# Designing a minibinder against a Bacteroidota aspartyl protease

The target is an aspartyl protease, or possibly one domain of it, from an unclassified Bacteroidota.

Target sequence: MIIKIPIRLIQLEADGFHLFINAEINGKVANLLVDTGASKTVFDITRVSKFLRKRKKSFEQFNSLSTGLGTSTMESHFTTFKTFCISELKLEQYNAILLDMAHVNESYSLLGMPELDGVLGSDLLMKYNAVIDYKKLLLKLNMYVVCGIRYKV

Starting binder: DLEILKNEGDLSKDDIEKLAEILKKVTLRVVSGEEPYYGSFSSDDVSVYWYENSDNYITYINYKGRSFLAEMQIFNDDDDGSLWFEAYFYRLN

A model of the two together, with the target as the first chain:
């Protein structure tokens, strides 16, 4: 199955093009940079709270985030998204790596652009056999069939 | 009644039979007219939701912590009118 995601292409400098897609985190729209040079998919630690649900469990989720920020490893900051969606690709209970991306968003602010929520990195791009179609401005994710059946009801 | 077209994910026969029973329930809800466009159900080890996309049904299945996307067509046999589905499963996790 081939999933086709519209790319927004932006030229920031004469020597640079940047590729953005819309995704969904916990049912809320997220702006992601498509970056083949990034080893891991990461999310901005300063912006992740807008995707967390506001309810009685907010304190528990904040404690999990704080625990992920300081207790597992010196390099590991993470949280769990109930859902992370890129079109038909729906990942449940997604363990999100968090990184401070304030320097990237400062540059975006100077250009009057929407802020960046995260980076779609090579971990997911490789896993789903990504193709970047610059002519059609599409990110294509290719999911492999694990099983095919026919059934007489 | 179950025909395995391919099994490249090393799924057991029992797992394939359970996935087929899940899609049978989706098919019956669609063709009965109870939930013809979208729906969901869950049990102890299973959560399911689906929606119609053009001529196909996109079904998300969580089964014992394993997540699948199923792309399904529902059709009638041209000769005897019997109800069938054909589905391809993709692993999400």
């Amino acid at each position: 199955m081939i999933i086709k995601i519209p790319i927004r292409l932006i030229q920031l400098e004469a020597d640079g093009f940047h590729l953005f897609i819309n995704a969904e985190i916990n049912g809320k729209v997220a702006n992601l940079l498509v970056d083949t040079g990034a080893s891991k998919t990461v999310f901005d630690i300063t912006r992740v709270s807008k995707f967390l649900r506001k309810r009685k469990k907010s304190f528990e989720q904040f404690n999990s985030l704080s625990t992920g920020l300081g207790t597992s490893t010196m390099e590991s900051h993470f949280t769990t998204f109930k859902t992370f969606c890129i079109s038909e690709l729906k990942l449940e209970q997604y363990n999100a790596i968090l990184l401070d991306m304030a320097h990237v968003n400062e540059s975006y602010s100077l250009l009057g652009m929407p802020e960046l929520d995260g980076v779609l990195g090579s971990d997911l791009l490789m896993k789903y056999n990504a193709v970047i179609d610059y002519k059609k401005l599409l990110l294509k994710l290719n999911m492999y069939v694990v099983c095919g059946i026919r059934y007489k009801v | 009644d179950l025909e395995i077209l391919k099994n490249e994910g090393d799924l057991s026969k029992d797992d394939i039979e359970k996935l087929a029973e899940i899609l049978k329930k989706v098919t019956l809800r669609v063709v009965s007219g109870e939930e013809p466009y979208y729906g969901s159900f869950s049990s102890d080890d299973v959560s399911v939701y689906w929606y119609e996309n053009s001529d196909n049904y996109i079904t998300y299945i969580n089964y014992k912590g394993r997540s699948f996307l199923a792309e399904m067509q529902i059709f009638n046999d041209d000769d005897d009118g019997s109800l069938w589905f054909e589905a391809y499963f993709y692993r999400l996790n």

All structures and outcomes here are computational predictions, untested by experiment.

## The binder's strands

Step 1. What does S67Q, in the binder's fifth strand, do to the starting design?

Prediction: The mutation is predicted to boost binding. Serine hardly reaches target E92, whereas glutamine lies against it and hydrogen bonds to its backbone. The longer polar side chain probably bridges a gap that serine leaves open. This design becomes the reference, the best so far, on which further mutations are made.

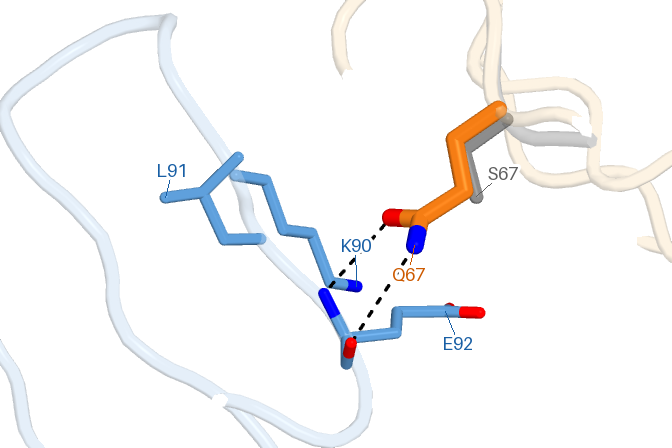
S67Q beside target K90, L91 and E92, with the old side chain gray, the new one orange and target residues blue. These views use one predicted model apiece and draw its polar contacts as dashes; only those that persist from model to model count as bonds in the text.

Step 2. How does Y88W, in the binder's sixth strand, compare with the reference?

Prediction: Predicted affinity is essentially unchanged. Both rings cover target V145 and G148, and the larger tryptophan finds no new partner. Tyrosine stays.

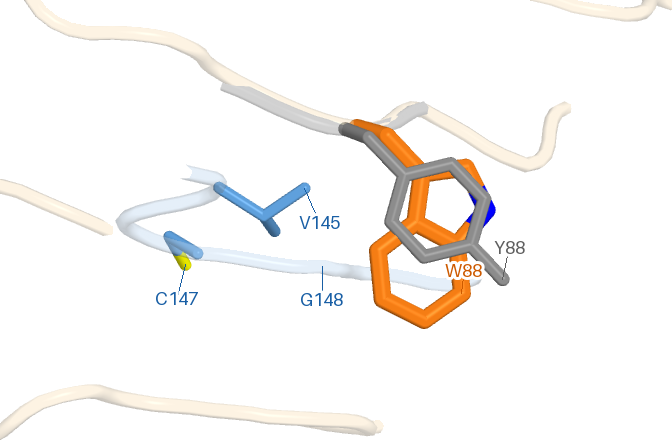
Y88W with target V145, C147 and G148.

Step 3. What follows from K6R in the binder's first strand?

Prediction: Predicted binding is about the same. Arginine keeps the backbone hydrogen bond to target G148 but gives up lysine's packing against target V145, which suggests that this packing is dispensable. K6 is retained.

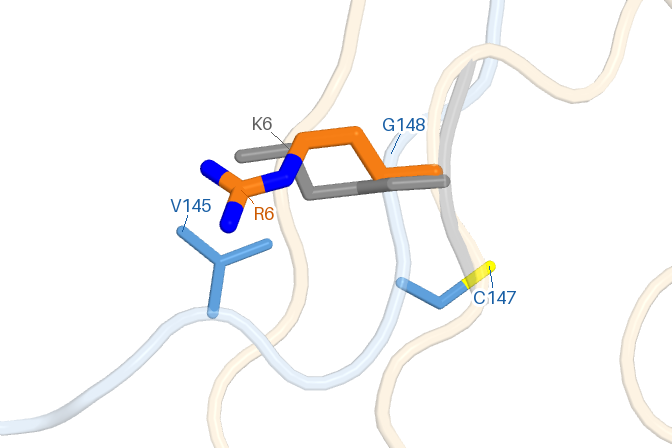
K6R with target V145, C147 and G148.

Step 4. What is the effect of F85L in the binder's sixth strand?

Prediction: This mutation is predicted to stabilize the complex. Phenylalanine touches target I149, Y151 and V153; leucine keeps only Y151, along with the backbone pairing to it. Nearby, binder L23 and K24 gain backbone hydrogen bonds to Y151, while binder D1 loses its bond to target K152. A smaller hydrophobic side chain may let the binder's helix settle better against the target. F85L joins the reference.

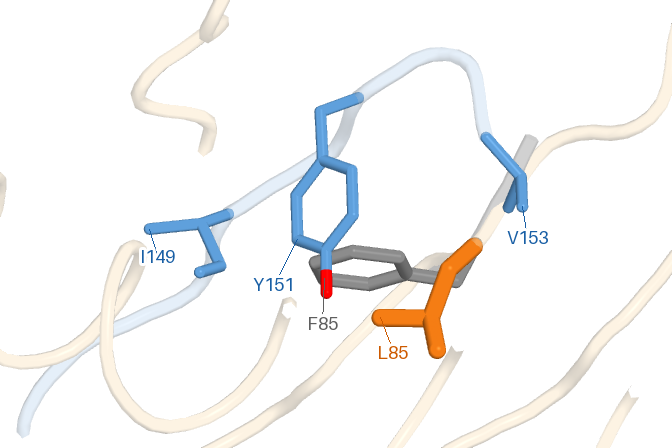
F85L with target I149, Y151 and V153.

Step 5. How does the neighboring mutation E86W fare?

Prediction: Predicted affinity decreases. Glutamate forms a salt bridge with target R150, while tryptophan merely rests against it. An aromatic ring can stack on arginine, but here that seems a poor substitute for an opposite charge. The reference keeps E86.

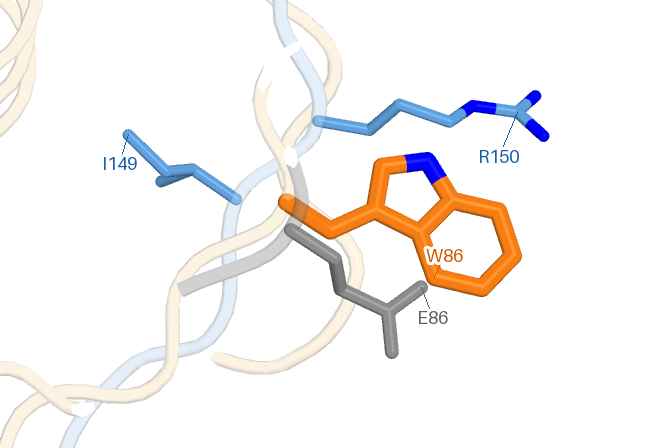
E86W with target I149 and R150.

Step 6. What happens with L69F in the binder's fifth strand?

Prediction: Predicted binding is much weaker. Leucine touches target M1 and E88, phenylalanine only M1, and the backbone bonds from binder L23 and K24 to target Y151 disappear. The rigid ring may fit poorly where a branched side chain fits well, shifting the binder. Leucine stays.

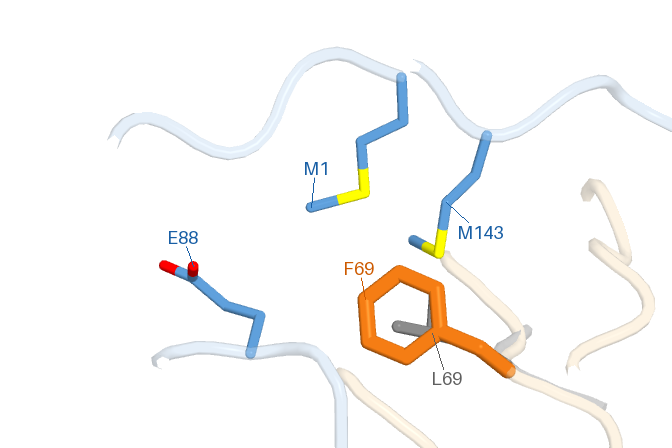
L69F with target M1, E88 and M143.

Step 7. Back in the binder's first strand, what does K6F do?

Prediction: It is predicted to destabilize the complex severely. Phenylalanine keeps lysine's contacts with target V145 and G148 and adds packing on C147 and G148, so local contacts do not explain the loss. Since arginine is tolerated, the position may need a flexible, charged side chain. The mutation is discarded.

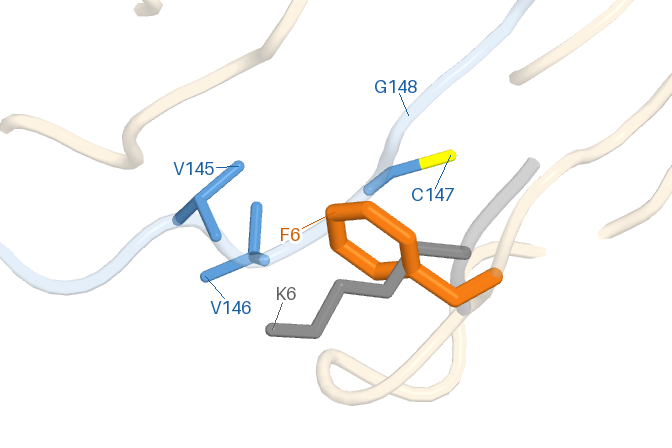
K6F with target V145, V146, C147 and G148.

## Around the target's C-terminal segment

Step 8. What comes of the charge reversal E8K, in the loop after the binder's first strand?

Prediction: Predicted affinity increases. Both residues pair with target V146 through the backbone, and lysine actually loses glutamate's packing there. Elsewhere, binder D1, E21 and F75 regain contacts with target K152, Y151 and R150, respectively. The L23 and K24 backbone bonds vanish, as does L69's contact with target E88, so those losses alone are unlikely to explain steps 6 and 7. The contacts offer no clear reason for the gain. E8K is carried into the reference.

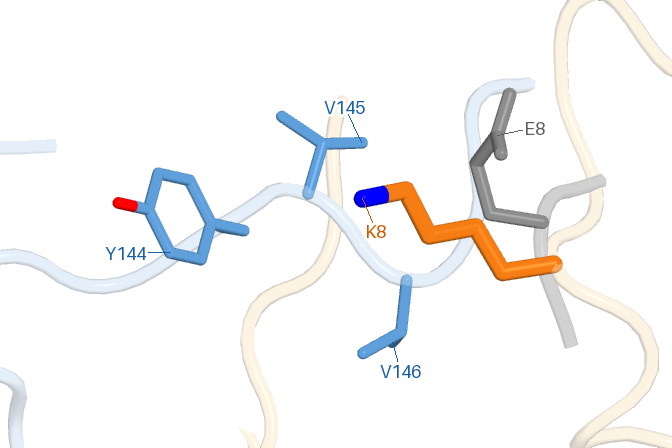
E8K with target Y144, V145 and V146.

Step 9. How does K24E, a charge reversal in the binder's helix, turn out?

Prediction: Predicted binding holds steady. In this reference, lysine lies against target Y151 and V153. Glutamate leaves V153 and hydrogen bonds to Y151, while binder E21 loses its own bond to that tyrosine. One acid apparently takes over from another. K24 remains.

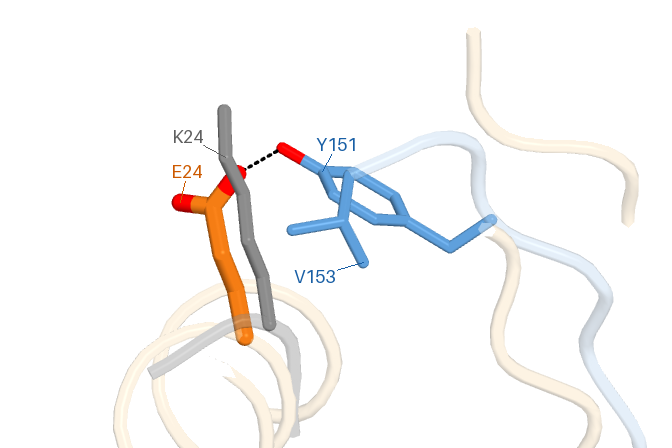
K24E with target Y151 and V153.

Step 10. What does D1E do at the binder's N-terminus?

Prediction: There is no appreciable change in predicted affinity. Either residue hydrogen bonds to target K152 from backbone to backbone, an interaction that needs no particular side chain. D1 is kept.

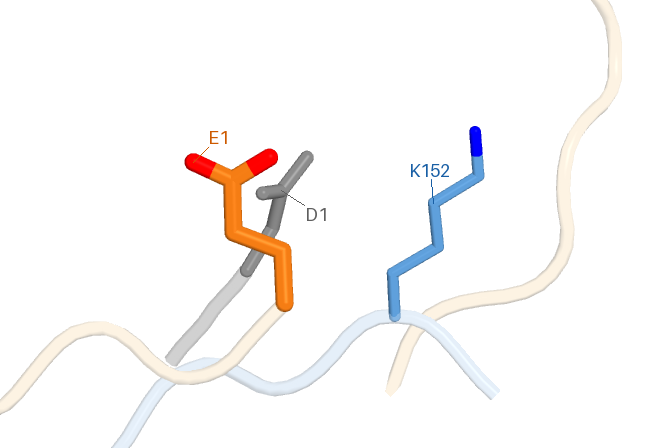
D1E with target K152.

Step 11. What about S82R, in the binder's sixth strand?

Prediction: The complex is predicted to be about equally stable. Arginine packs against target K152, which serine only grazes, and binder D80 gains a salt bridge to that lysine. However, binder F75 and L83 lose their packing on target R150 and V153, so gains and losses may cancel. Serine stays.

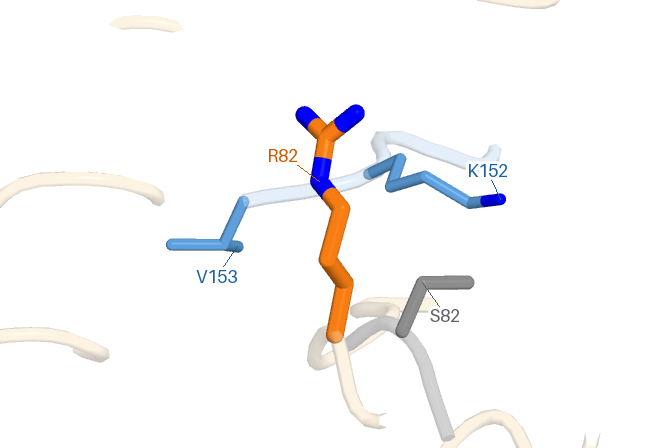
S82R with target K152 and V153.

Step 12. How does E21W, in the binder's helix, affect binding?

Prediction: Predicted binding is neither stronger nor weaker. Glutamate's hydrogen bond to target Y151 disappears, and tryptophan finds no lasting partner. That bond probably contributes little, as is common where water can replace a polar contact. The reference is unchanged.

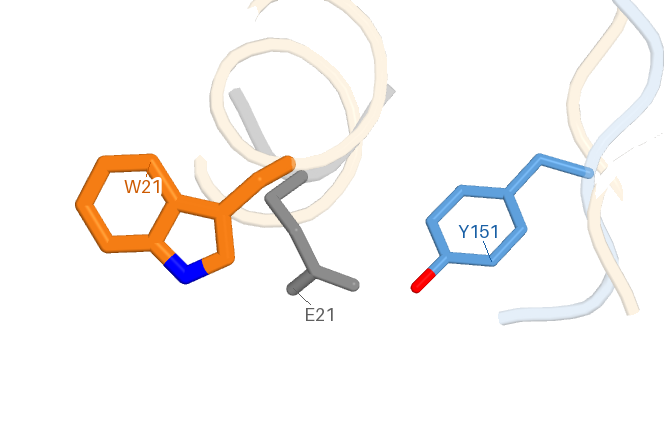
E21W with target Y151.

## The helix and the edges of the interface

Step 13. What is the result of L92Y, in the binder's C-terminal loop?

Prediction: The mutation is predicted to diminish binding sharply. Like leucine, tyrosine packs on target L89 and M143 and uses its backbone to bond to target Y128. It also reaches target K90 and hydrogen bonds to its backbone. But binder Q67 loses the bond to target E92 gained in step 1, suggesting that the longer ring displaces a useful neighbor. Leucine is retained.

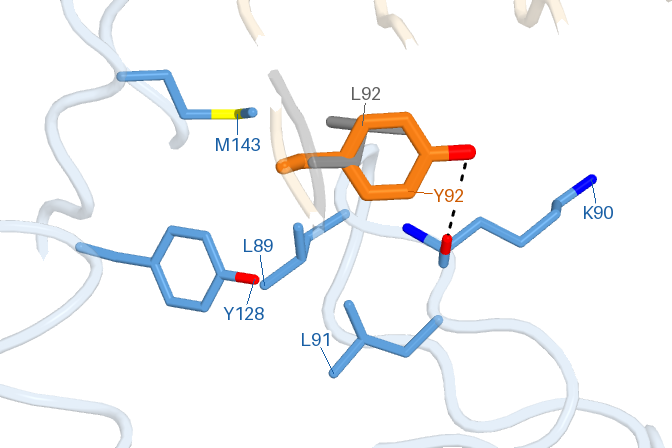
L92Y with target L89, K90, L91, Y128 and M143.

Step 14. What does L23R do in the binder's helix?

Prediction: Predicted binding is weaker. Neither side chain engages the target much: leucine brushes I149 and arginine brushes Y151. Yet binder A20 and E21 both lose contact with target Y151. Leucine may help seat the helix through hydrophobic packing that a charged residue cannot supply. L23 stays.

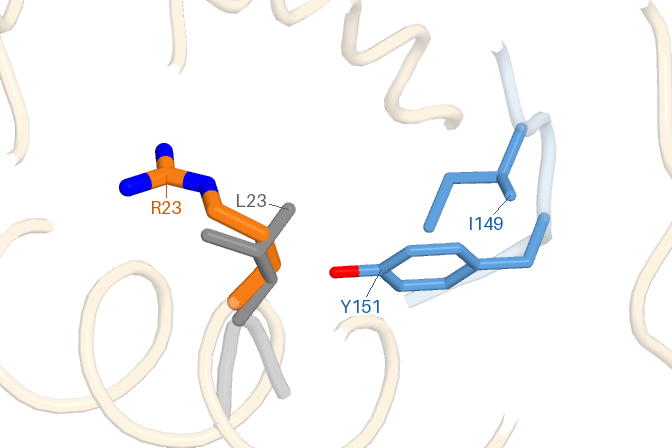
L23R with target I149 and Y151.

Step 15. One helical turn along, how does T27G fare?

Prediction: Predicted affinity stays level. Glycine has no side chain to replace threonine's contact with target V153, and binder L28 loses that contact too. Packing on the target's terminal residue appears to matter little, though new contacts from binder E3 and E86 to target R150 may compensate. T27 is kept.

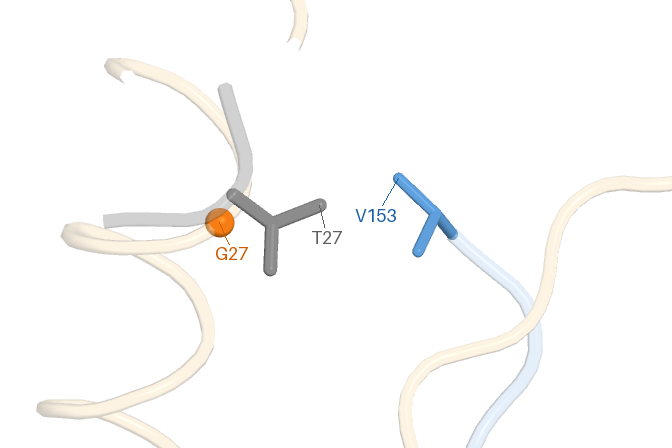
T27G with target V153.

Step 16. What follows from N7S in the binder's first strand?

Prediction: No real shift in binding is predicted. Asparagine only skims target V146, and serine skims V146 and C147, so little is lost or gained between these small polar residues. Asparagine remains.

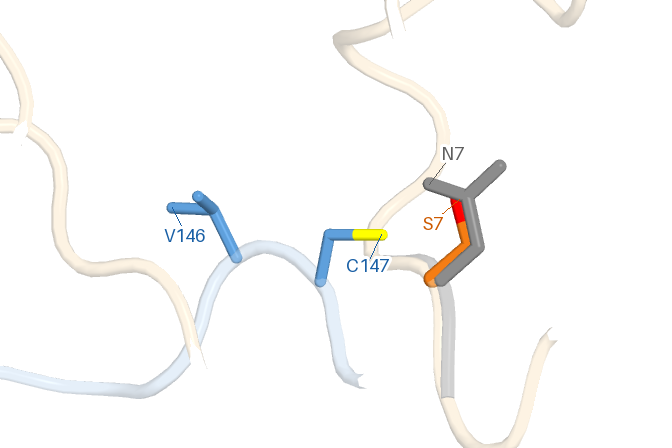
N7S with target V146 and C147.

Step 17. How does L28V, in the binder's helix, compare?

Prediction: Predicted binding is comparable to that of the reference. The shorter valine no longer reaches target V153, while binder T27 gains a hydrogen bond to target Y151. As in step 15, the helix's hold on V153 seems expendable. L28 stays.

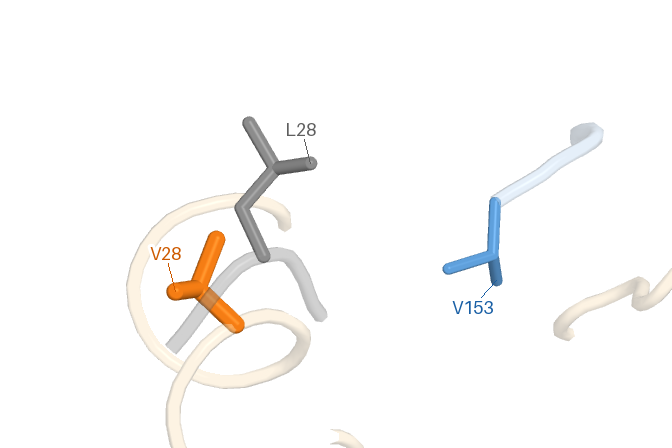
L28V with target V153.

Step 18. What does Q67R do in the binder's fifth strand?

Prediction: Predicted affinity decreases steeply. Arginine preserves glutamine's packing and hydrogen bond to target E92 and adds a salt bridge. However, binder N62 loses its bond to E92, and binder L92 loses its contacts with target L89 and Y128. The larger side chain may gain its charge pairing by disturbing these neighbors. Glutamine is retained.

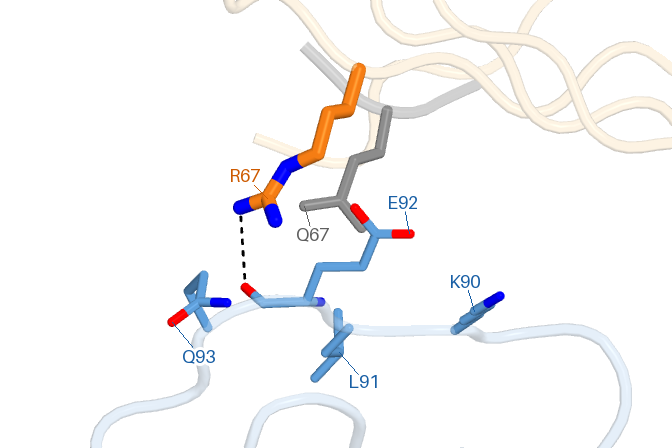
Q67R with target K90, L91, E92 and Q93.

## The resulting complex

The best design is the reference from step 8, carrying E8K+S67Q+F85L. Its predicted binding is much stronger than that of the starting design, and its interface is modelled with confidence.

Final binder: DLEILKNKGDLSKDDIEKLAEILKKVTLRVVSGEEPYYGSFSSDDVSVYWYENSDNYITYINYKGRQFLAEMQIFNDDDDGSLWLEAYFYRLN

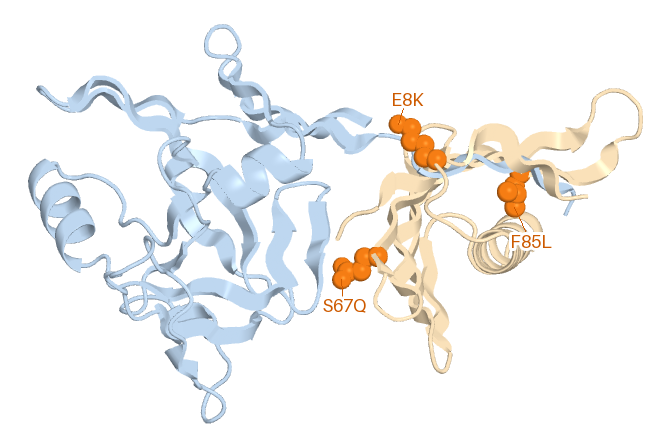
The whole final complex, with the target pale blue, the binder pale orange and side chains that differ from the start shown as orange spheres.

## What this target wants

The predictions favor a binder that pairs with the backbone of target residues V146 to V153 from both sides, using binder positions 1 to 8 and 83 to 89. Binder L2, L5, W84, Y88, F89 and Y90 add hydrophobic cover over this segment and its neighbors, although of these only Y88 is varied here.

Along that segment, the predictions prefer leucine to phenylalanine at binder position 85, lysine or arginine at 6, and lysine to glutamate at 8. Glutamate is favored over tryptophan at 86, near target R150, even though its salt bridge does not persist in the final model. In the helix, leucine is preferred to arginine at 23.

At the adjoining patch of target M1, L89, E92 and M143, the favored binder residues are leucine at 69 and 92 and glutamine at 67, which appears long enough to reach the target backbone without crowding its neighbors. Binder positions 1, 7, 21, 24, 27, 28, 82 and 88 each tolerate the substitution tried, with no predicted gain.

The changes to avoid are phenylalanine at binder position 6 or 69, tyrosine at 92 and arginine at 67, all predicted to diminish binding greatly. Most of these add local contacts, so a new contact is worth judging by what happens to the interface around it.